# Mutating a nanobody against FtsQ

A tyrosine on a helix is the only aromatic residue at this site on FtsQ, a bacterial cell division protein. Small, polar and charged residues share its helix, with strands and loops alongside. The binder is a nanobody, numbered sequentially along its chain, as is the target.

Target sequence: MRTDINGAQEAYRRYPWIASVMVRRRFPDTVEVVLTERKPVARWGDHALVDGEGNVFEARLDRPGMPVFRGAEGTSAEMLRRYDEFSTVLAKQGLGIKEMTYTARSAWNVVLDNGITVRLGRETR

Starting nanobody: DVQLQESGGGLVQAGGSLRLSCAASGSISDFYMMGWWRQAPGKEREFVARITRSGSTKLADSVKGRFTISIDSAENTLALQMNRLKPEDTAVYYCFAVGASVYWGQGTQVTVSS

Co-folded model of the target and the binder:
Amino acid sequence: MRTDINGAQEAYRRYPWIASVMVRRRFPDTVEVVLTERKPVARWGDHALVDGEGNVFEARLDRPGMPVFRGAEGTSAEMLRRYDEFSTVLAKQGLGIKEMTYTARSAWNVVLDNGITVRLGRETR
Amino acid sequence: DVQLQESGGGLVQAGGSLRLSCAASGSISDFYMMGWWRQAPGKEREFVARITRSGSTKLADSVKGRFTISIDSAENTLALQMNRLKPEDTAVYYCFAVGASVYWGQGTQVTVSS
Repeated sequence: MRTDINGAQEAYRRYPWIASVMVRRRFPDTVEVVLTERKPVARWGDHALVDGEGNVFEARLDRPGMPVFRGAEGTSAEMLRRYDEFSTVLAKQGLGIKEMTYTARSAWNVVLDNGITVRLGRETR
Repeated sequence: DVQLQESGGGLVQAGGSLRLSCAASGSISDFYMMGWWRQAPGKEREFVARITRSGSTKLADSVKGRFTISIDSAENTLALQMNRLKPEDTAVYYCFAVGASVYWGQGTQVTVSS
């Protein structure tokens, strides 16, 4: 039986949860399919998620403690890096991040899980 | 409620090695970040290392090249491999995790004798 390997790969790539697909023929009669699923770390606005590599994909997931990122298109990877940095420091005080907003002027609004909002200016070193 | 338990601490001579482990009561894959802080007597808690869900790591400058942080998903544990230990590494080592909340372990003592 003949299998359209390229067509199968394209079909799987249309699902937003699929990060990568490998399809290859194994002689004599086997097709191998290896899928990698995206692993979300944050919500991106109201209708999307961000995976651990900063890729935005349209899907819904509501997990306890999942932060919400809000920023301009193309800023997701930078927001993830800053989330990692801020979360590391805040963990010392037992605080998590509920929401992060990165504005067009490179300012940060960070809502903590205790309800406090922290406003940070341009990313100072 | 999630609980973290450290193990692997102890007494070791300078130049030696120790491997710390942190076990979680829930699935470690539910955390966005895990890591280690340490506290020496009379000092403030000091960052040691952290690893994110994507595998990104950061280590404090004082331990770079000597310590390695990793996650063992099959064992559901966080590990800290500590090599070429110095007396200055003597501290209580605390595991932390960021998930639904921020969780801390009770700590494990590491003592490095000269």

All structures and outcomes here are computed, and every statement about binding is a prediction drawn from a modeled interface.

Initially, nanobody Met33, Phe47, Arg50 and Thr52 meet the target helix around Asp84 to Thr88. Nanobody Trp37, Glu44, Phe96, Val102 and Trp104 gather around target Ala91 and Lys92. Each variant is compared with the working design, the best so far.

## Val102→Tyr

With Val102→Tyr in CDR3, predicted affinity falls sharply. The valine rests against target Ala91, Gly94 and Leu95, where the helix gives way to a loop. The tyrosine variant cannot be placed reliably, suggesting that this corner has little room for a ring.

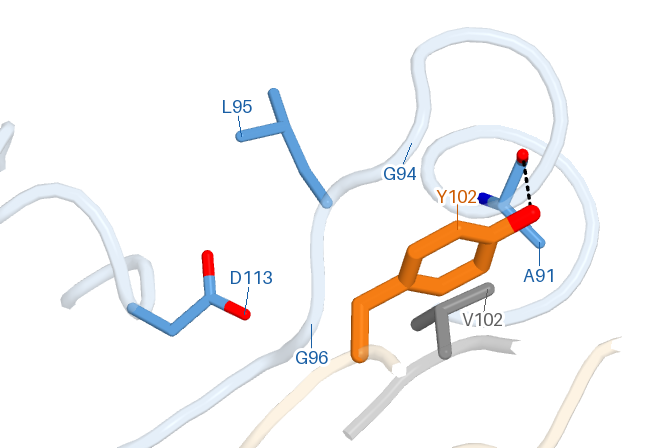
Val102→Tyr near target Ala91, Gly94 and Leu95, with the old side chain gray, the new one orange and target residues blue. The close-ups each come from a single predicted structure, whose polar contacts are dashed; the text follows the consensus of the predictions, so the two can differ.

## Gly99→Met

The CDR3 mutation Gly99→Met is predicted to bind much worse. Glycine only grazes target Pro64 and Gly65, and methionine yields no dependable complex. A long, nonpolar side chain may fit poorly beside this loop.

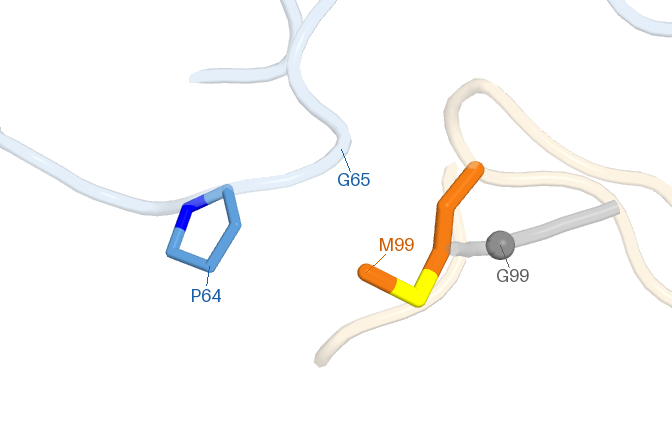
Gly99→Met beside target Pro64 and Gly65.

## Met33→Tyr

Met33→Tyr, in CDR1, is inferior by the score. Methionine lies across target Asp84, Ser87 and Thr88, whereas tyrosine hydrogen-bonds to the latter two. Meanwhile, CDR3 loses contact with target Pro64 and Gly94, so the rigid ring may gain its bonds at the expense of the fit elsewhere.

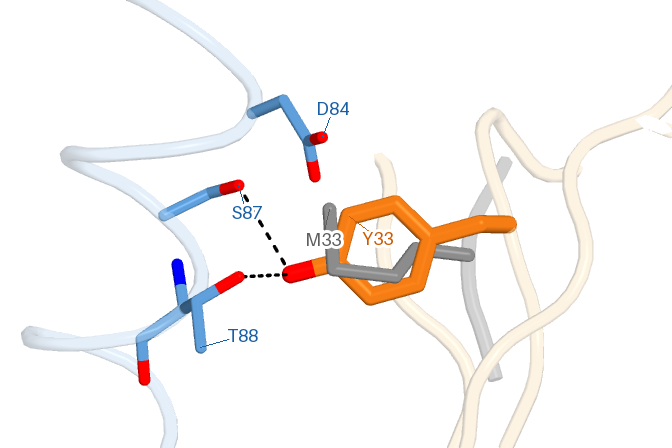
Met33→Tyr with target Asp84, Ser87 and Thr88.

## Tyr32→Trp and Arg53→Leu

Together, Tyr32→Trp in CDR1 and Arg53→Leu in CDR2 leave predicted affinity about level. Tryptophan keeps target Val41 but trades Gly65 and Met66 for Leu80, Tyr83 and Asp84. Leucine meets target Lys39 and Val41 and removes a positive charge near Arg63. Losses, including nanobody Trp104's hydrogen bond to the target backbone, may offset these gains. The starting sequence remains the working design.

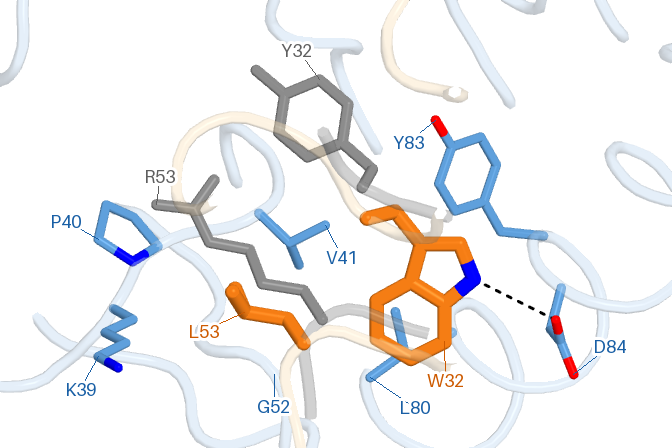
Tyr32→Trp and Arg53→Leu among target Lys39, Val41, Leu80, Tyr83 and Asp84.

## Ser101→Arg

Ser101→Arg in CDR3 is predicted to bind better and becomes the working design. Serine has no lasting target contact, but arginine reaches Asp113. Its length and positive charge plausibly suit that acidic neighbor, although the model shows packing rather than a salt bridge. Elsewhere, nanobody Asp30 gains a salt bridge with target Arg63, and nanobody Tyr32 exchanges target Met66 for Leu80.

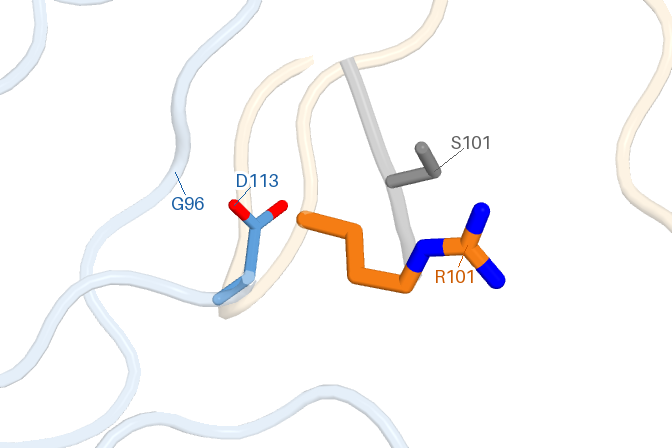
Ser101→Arg near target Gly96 and Asp113.

## Thr52→Asp and Arg101→Leu

Predicted affinity drops steeply when Thr52→Asp in CDR2 accompanies Arg101→Leu. Threonine brushes target Asp84 and arginine contacts Asp113, but the variant has no trustworthy placement. Repulsion between aspartates could contribute, as could losing the arginine; the pair cannot separate these explanations.

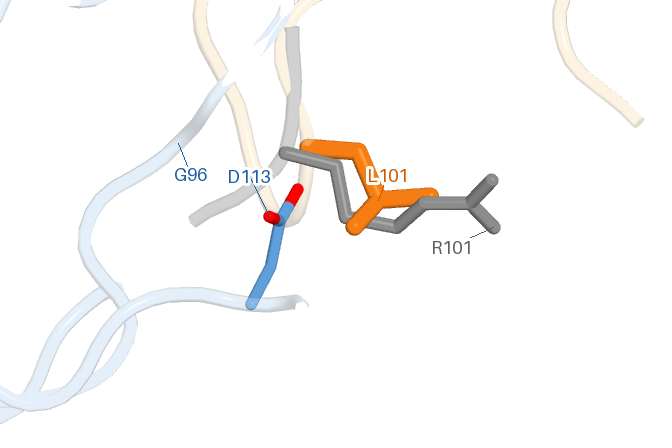
Arg101→Leu laid onto the earlier design's pose, near target Gly96 and Asp113.

## Met33→Leu

The Met33→Leu variant is far inferior by the score. Methionine sits against target Ser87 and Thr88, while leucine only skims Asp84 and Thr88. Nanobody Ala100 also loses its main-chain hydrogen bond with target Ile97. Branching may make leucine awkward against the helix, despite its similar hydrophobicity.

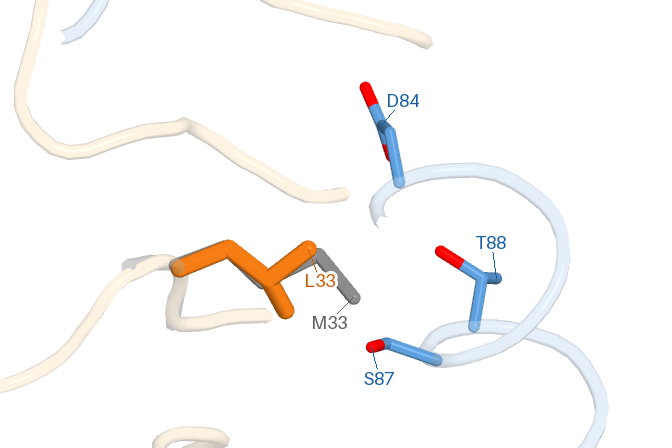
Met33→Leu facing target Asp84, Ser87 and Thr88.

## Arg53→Glu and Phe96→Trp

Combining Arg53→Glu with Phe96→Trp in CDR3 is predicted to weaken binding greatly. Arginine lies along target Lys39 and Val41 and hydrogen-bonds to the Pro40 backbone, while phenylalanine covers Ala91. Glutamate might seem suited to nearby target Arg63, yet no convincing complex emerges. Lost arginine contacts or crowding by tryptophan could be responsible.

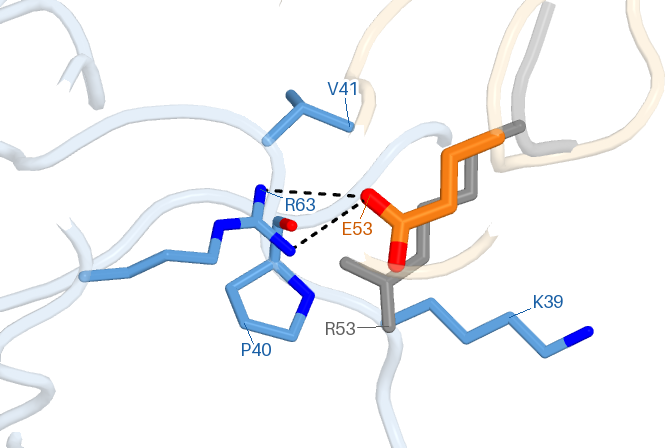
Arg53→Glu with target Lys39, Pro40, Val41 and Arg63.

## Gly99→Val

Gly99→Val is predicted to bind far more weakly. In the working design, the glycine backbone hydrogen-bonds to target Tyr83; with valine, the binding geometry is uncertain. Like methionine, valine may put nonpolar bulk where it is poorly accommodated.

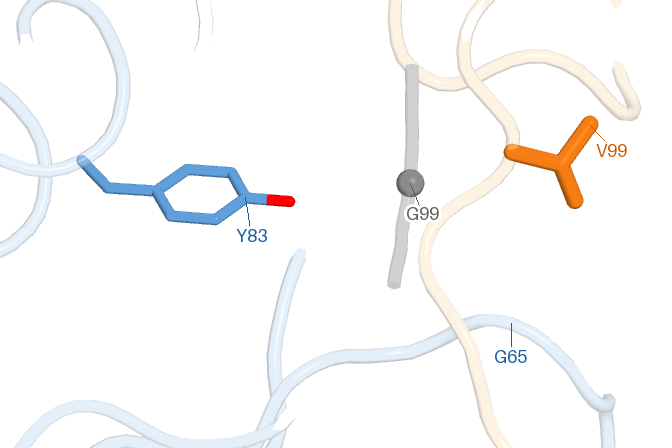
Gly99→Val near target Gly65 and Tyr83.

## Arg101→Ile and Val102→Leu

With Arg101→Ile and Val102→Leu, predicted affinity falls a long way. The original residues contact target Asp113, Ala91 and Leu95, but their replacements give no reliable arrangement. The variant both removes a charge and enlarges its neighbor, so neither mutation can be singled out here.

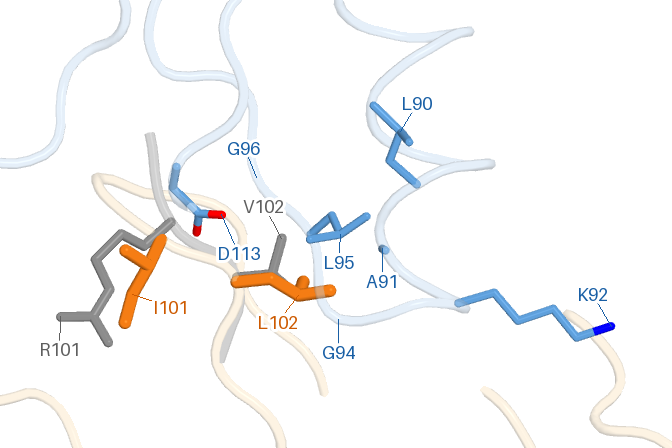
Arg101→Ile and Val102→Leu laid onto the earlier design's pose, near target Ala91, Leu95 and Asp113.

## Tyr32→Ile

Tyr32→Ile is predicted to bind worse. Tyrosine spans target Val41, Leu80, Tyr83 and Asp84, hydrogen-bonding to the last. Isoleucine retains only Tyr83, and the salt bridge from nanobody Asp30 to target Arg63 disappears. The shorter side chain apparently cannot bridge strand and helix, and it lacks a hydroxyl.

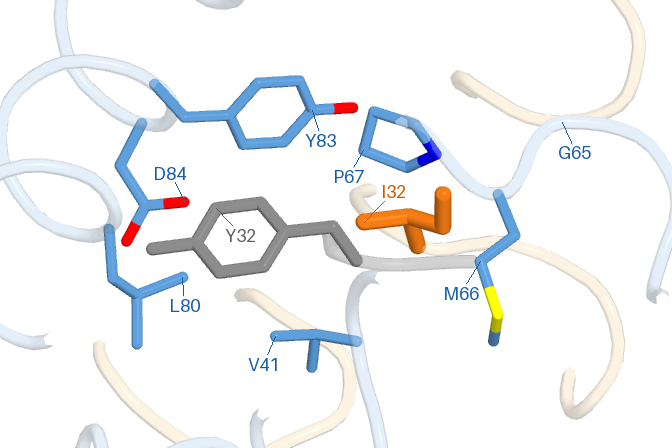
Tyr32→Ile among target Val41, Leu80, Tyr83 and Asp84.

## Val102→Leu

On its own, Val102→Leu is markedly inferior by the score. Leucine keeps valine's contacts with target Ala91 and Leu95, adding Gly94 and a backbone hydrogen bond to Asp113. However, nanobody Met33 leaves target Ser87 and Thr88, and nanobody Ala100 loses its bond to target Ile97. The extra reach seems to unseat the wider interface.

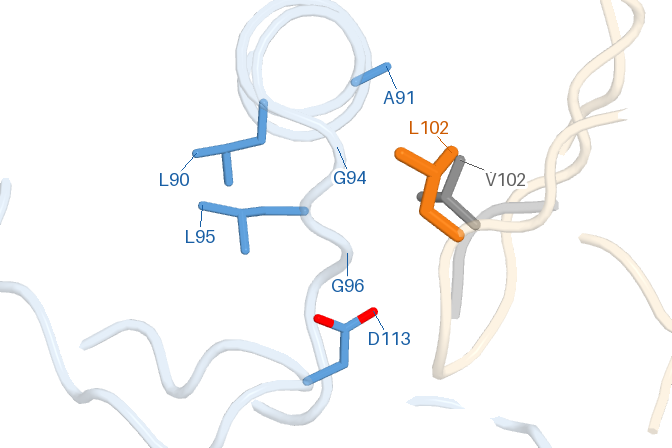
Val102→Leu with target Ala91, Gly94, Leu95 and Asp113.

## Val98→Asp and Arg101→His

The CDR3 pair Val98→Asp and Arg101→His is predicted to bind much more weakly. Valine lightly touches target Tyr83, Ser87 and Ala91, and arginine reaches Asp113; the variant cannot be positioned with confidence. Aspartate may be costly to bury there, or histidine may be a poor substitute for the longer, charged arginine.

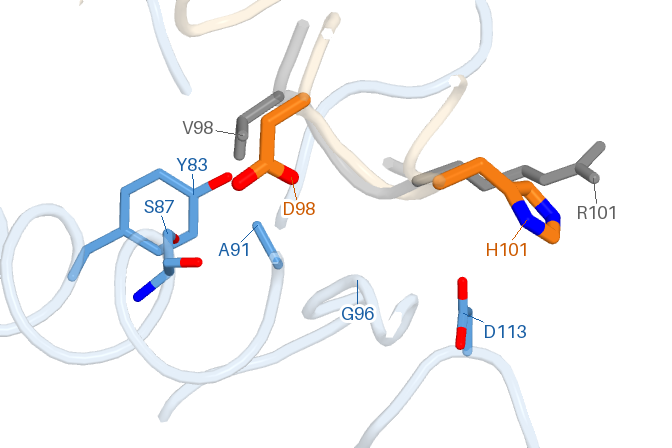
Val98→Asp and Arg101→His near target Tyr83, Ser87, Ala91 and Asp113.

## Ser29→Asp and Met33→Ser

The CDR1 mutations Ser29→Asp and Met33→Ser leave the score essentially unchanged and are not kept. Position 29 goes from no stable contact to brushing target Arg63, while position 33 gives up Ser87 and Thr88. Methionine's packing thus appears dispensable in this pairing. A small residue may disturb less than an ill-fitting one, or the aspartate may compensate.

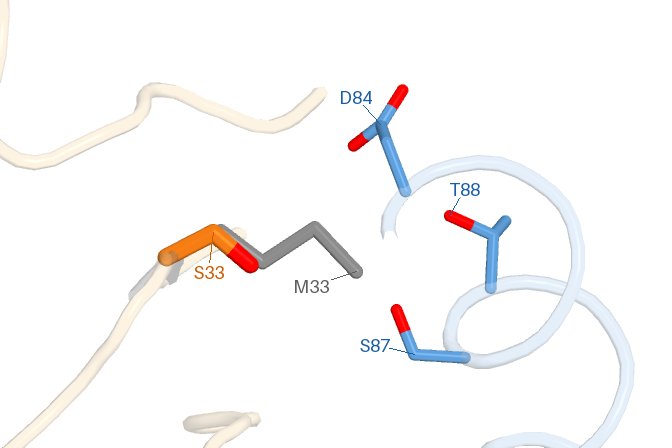
Met33→Ser opposite target Asp84, Ser87 and Thr88.

## Ser29→Thr

Ser29→Thr is predicted to bind about equally well. Neither side chain makes a persistent target contact, which probably explains why an added methyl group matters so little. The working design keeps serine.

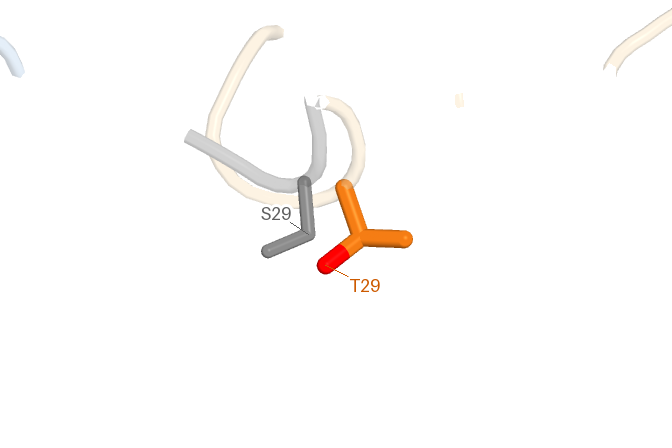
Ser29→Thr, with no target residue close enough to be drawn.

## Asp30→Gly

Predicted affinity holds steady with Asp30→Gly in CDR1. The salt bridge to target Arg63 is lost, and glycine makes only glancing contacts. Nanobody Ser29 now hydrogen-bonds to that arginine, perhaps making up the difference. The aspartate stays in the working design.

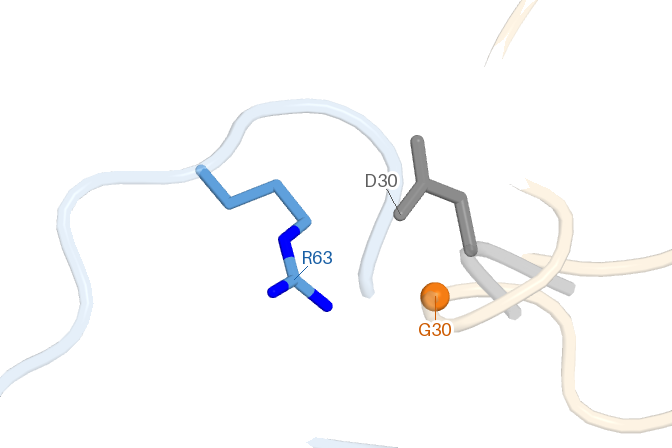
Asp30→Gly beside target Arg63.

## Tyr32→Trp

Alone, Tyr32→Trp is predicted to bind far worse. Tyrosine's fit between target Val41 and the helix gives way to an unresolved complex. The earlier tryptophan variant, which scored level, also carried Leu53 and Ser101, so tolerance of the larger ring appears to depend on the rest of the nanobody.

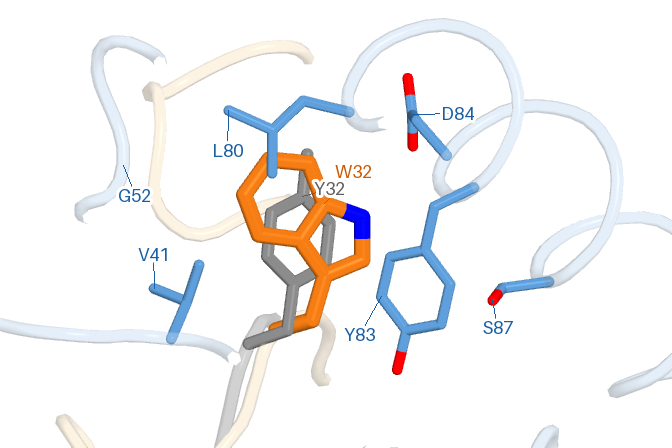
Tyr32→Trp among target Val41, Leu80, Tyr83 and Asp84.

## Asp30→Asn and Gly99→Asp

Predicted affinity rises with Asp30→Asn and Gly99→Asp, and both enter the working design. Asparagine replaces the salt bridge to target Arg63 with a hydrogen bond. Asp99 preserves the backbone bond to target Tyr83 and settles against Gly65. Position 99 can evidently hold a side chain, and a short polar one may suit it where methionine and valine do not. Neither mutation is tested alone, so the gain belongs to the pair.

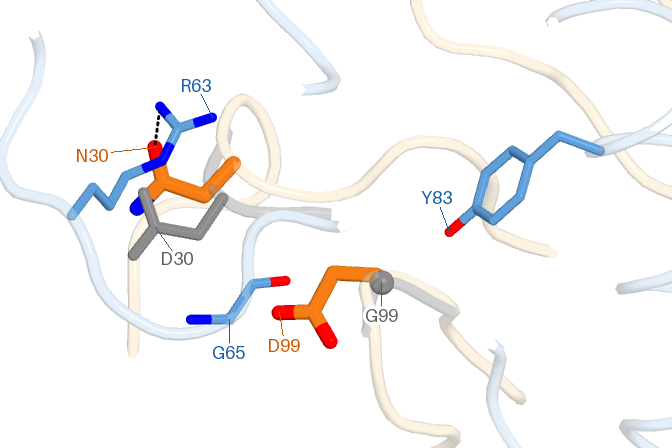
Asp30→Asn and Gly99→Asp with target Arg63, Gly65 and Tyr83.

## Val102→Ile

Val102→Ile is predicted to bind more weakly. Both residues contact target Ala91, Gly94 and Leu95, but nanobody Trp104 loses its hydrogen bond to the Ala91 backbone, and nanobody Met33 leaves target Ser87. Even one extra carbon seems to disturb the fit, so valine stays.

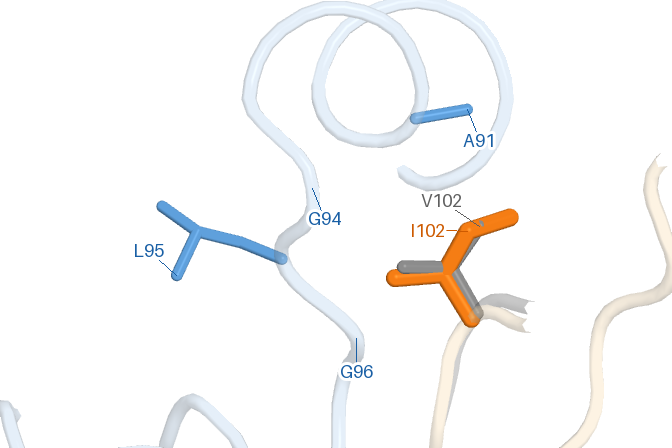
Val102→Ile against target Ala91, Gly94 and Leu95.

## The resulting design

The best design carries Asp30→Asn, Gly99→Asp and Ser101→Arg. Its interface is modeled with confidence, and it is predicted to bind far better than the starting nanobody.

Final sequence: DVQLQESGGGLVQAGGSLRLSCAASGSISNFYMMGWWRQAPGKEREFVARITRSGSTKLADSVKGRFTISIDSAENTLALQMNRLKPEDTAVYYCFAVDARVYWGQGTQVTVSS

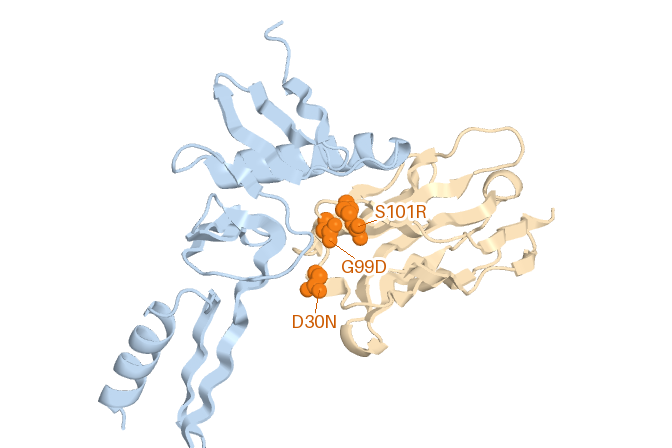
The whole final complex, with the target pale blue, the binder pale orange and side chains that differ from the start as orange spheres.

## What FtsQ wants from a binder

The predictions favor close coverage of the target helix. Nanobody Tyr32 spans target Val41, Leu80 and Tyr83 and hydrogen-bonds to Asp84, which also forms a salt bridge with nanobody Arg50. At the helix's end, nanobody Phe96, Val102 and Trp104 surround target Ala91, while nanobody Trp37 and Glu44 engage target Lys92. The framework residues are not mutated, so their importance is inferred from contacts alone.

In CDR3, the favored combination is aspartate at 99, arginine at 101 and valine at 102, with Ala100 making main-chain hydrogen bonds to target Gly65 and Ile97. Arg101 improves the score on its own, although its contact with target Asp113 is not a steady feature of the final model. Asn30 gives target Arg63 a polar partner, and a salt bridge there appears optional.

The predictions disfavor enlarging nanobody Val102, placing methionine or valine at 99, putting leucine or tyrosine at 33, and replacing Tyr32 alone with isoleucine or tryptophan. Above all, they favor side chains that preserve the surrounding fit, since new local contacts can come with greater losses elsewhere.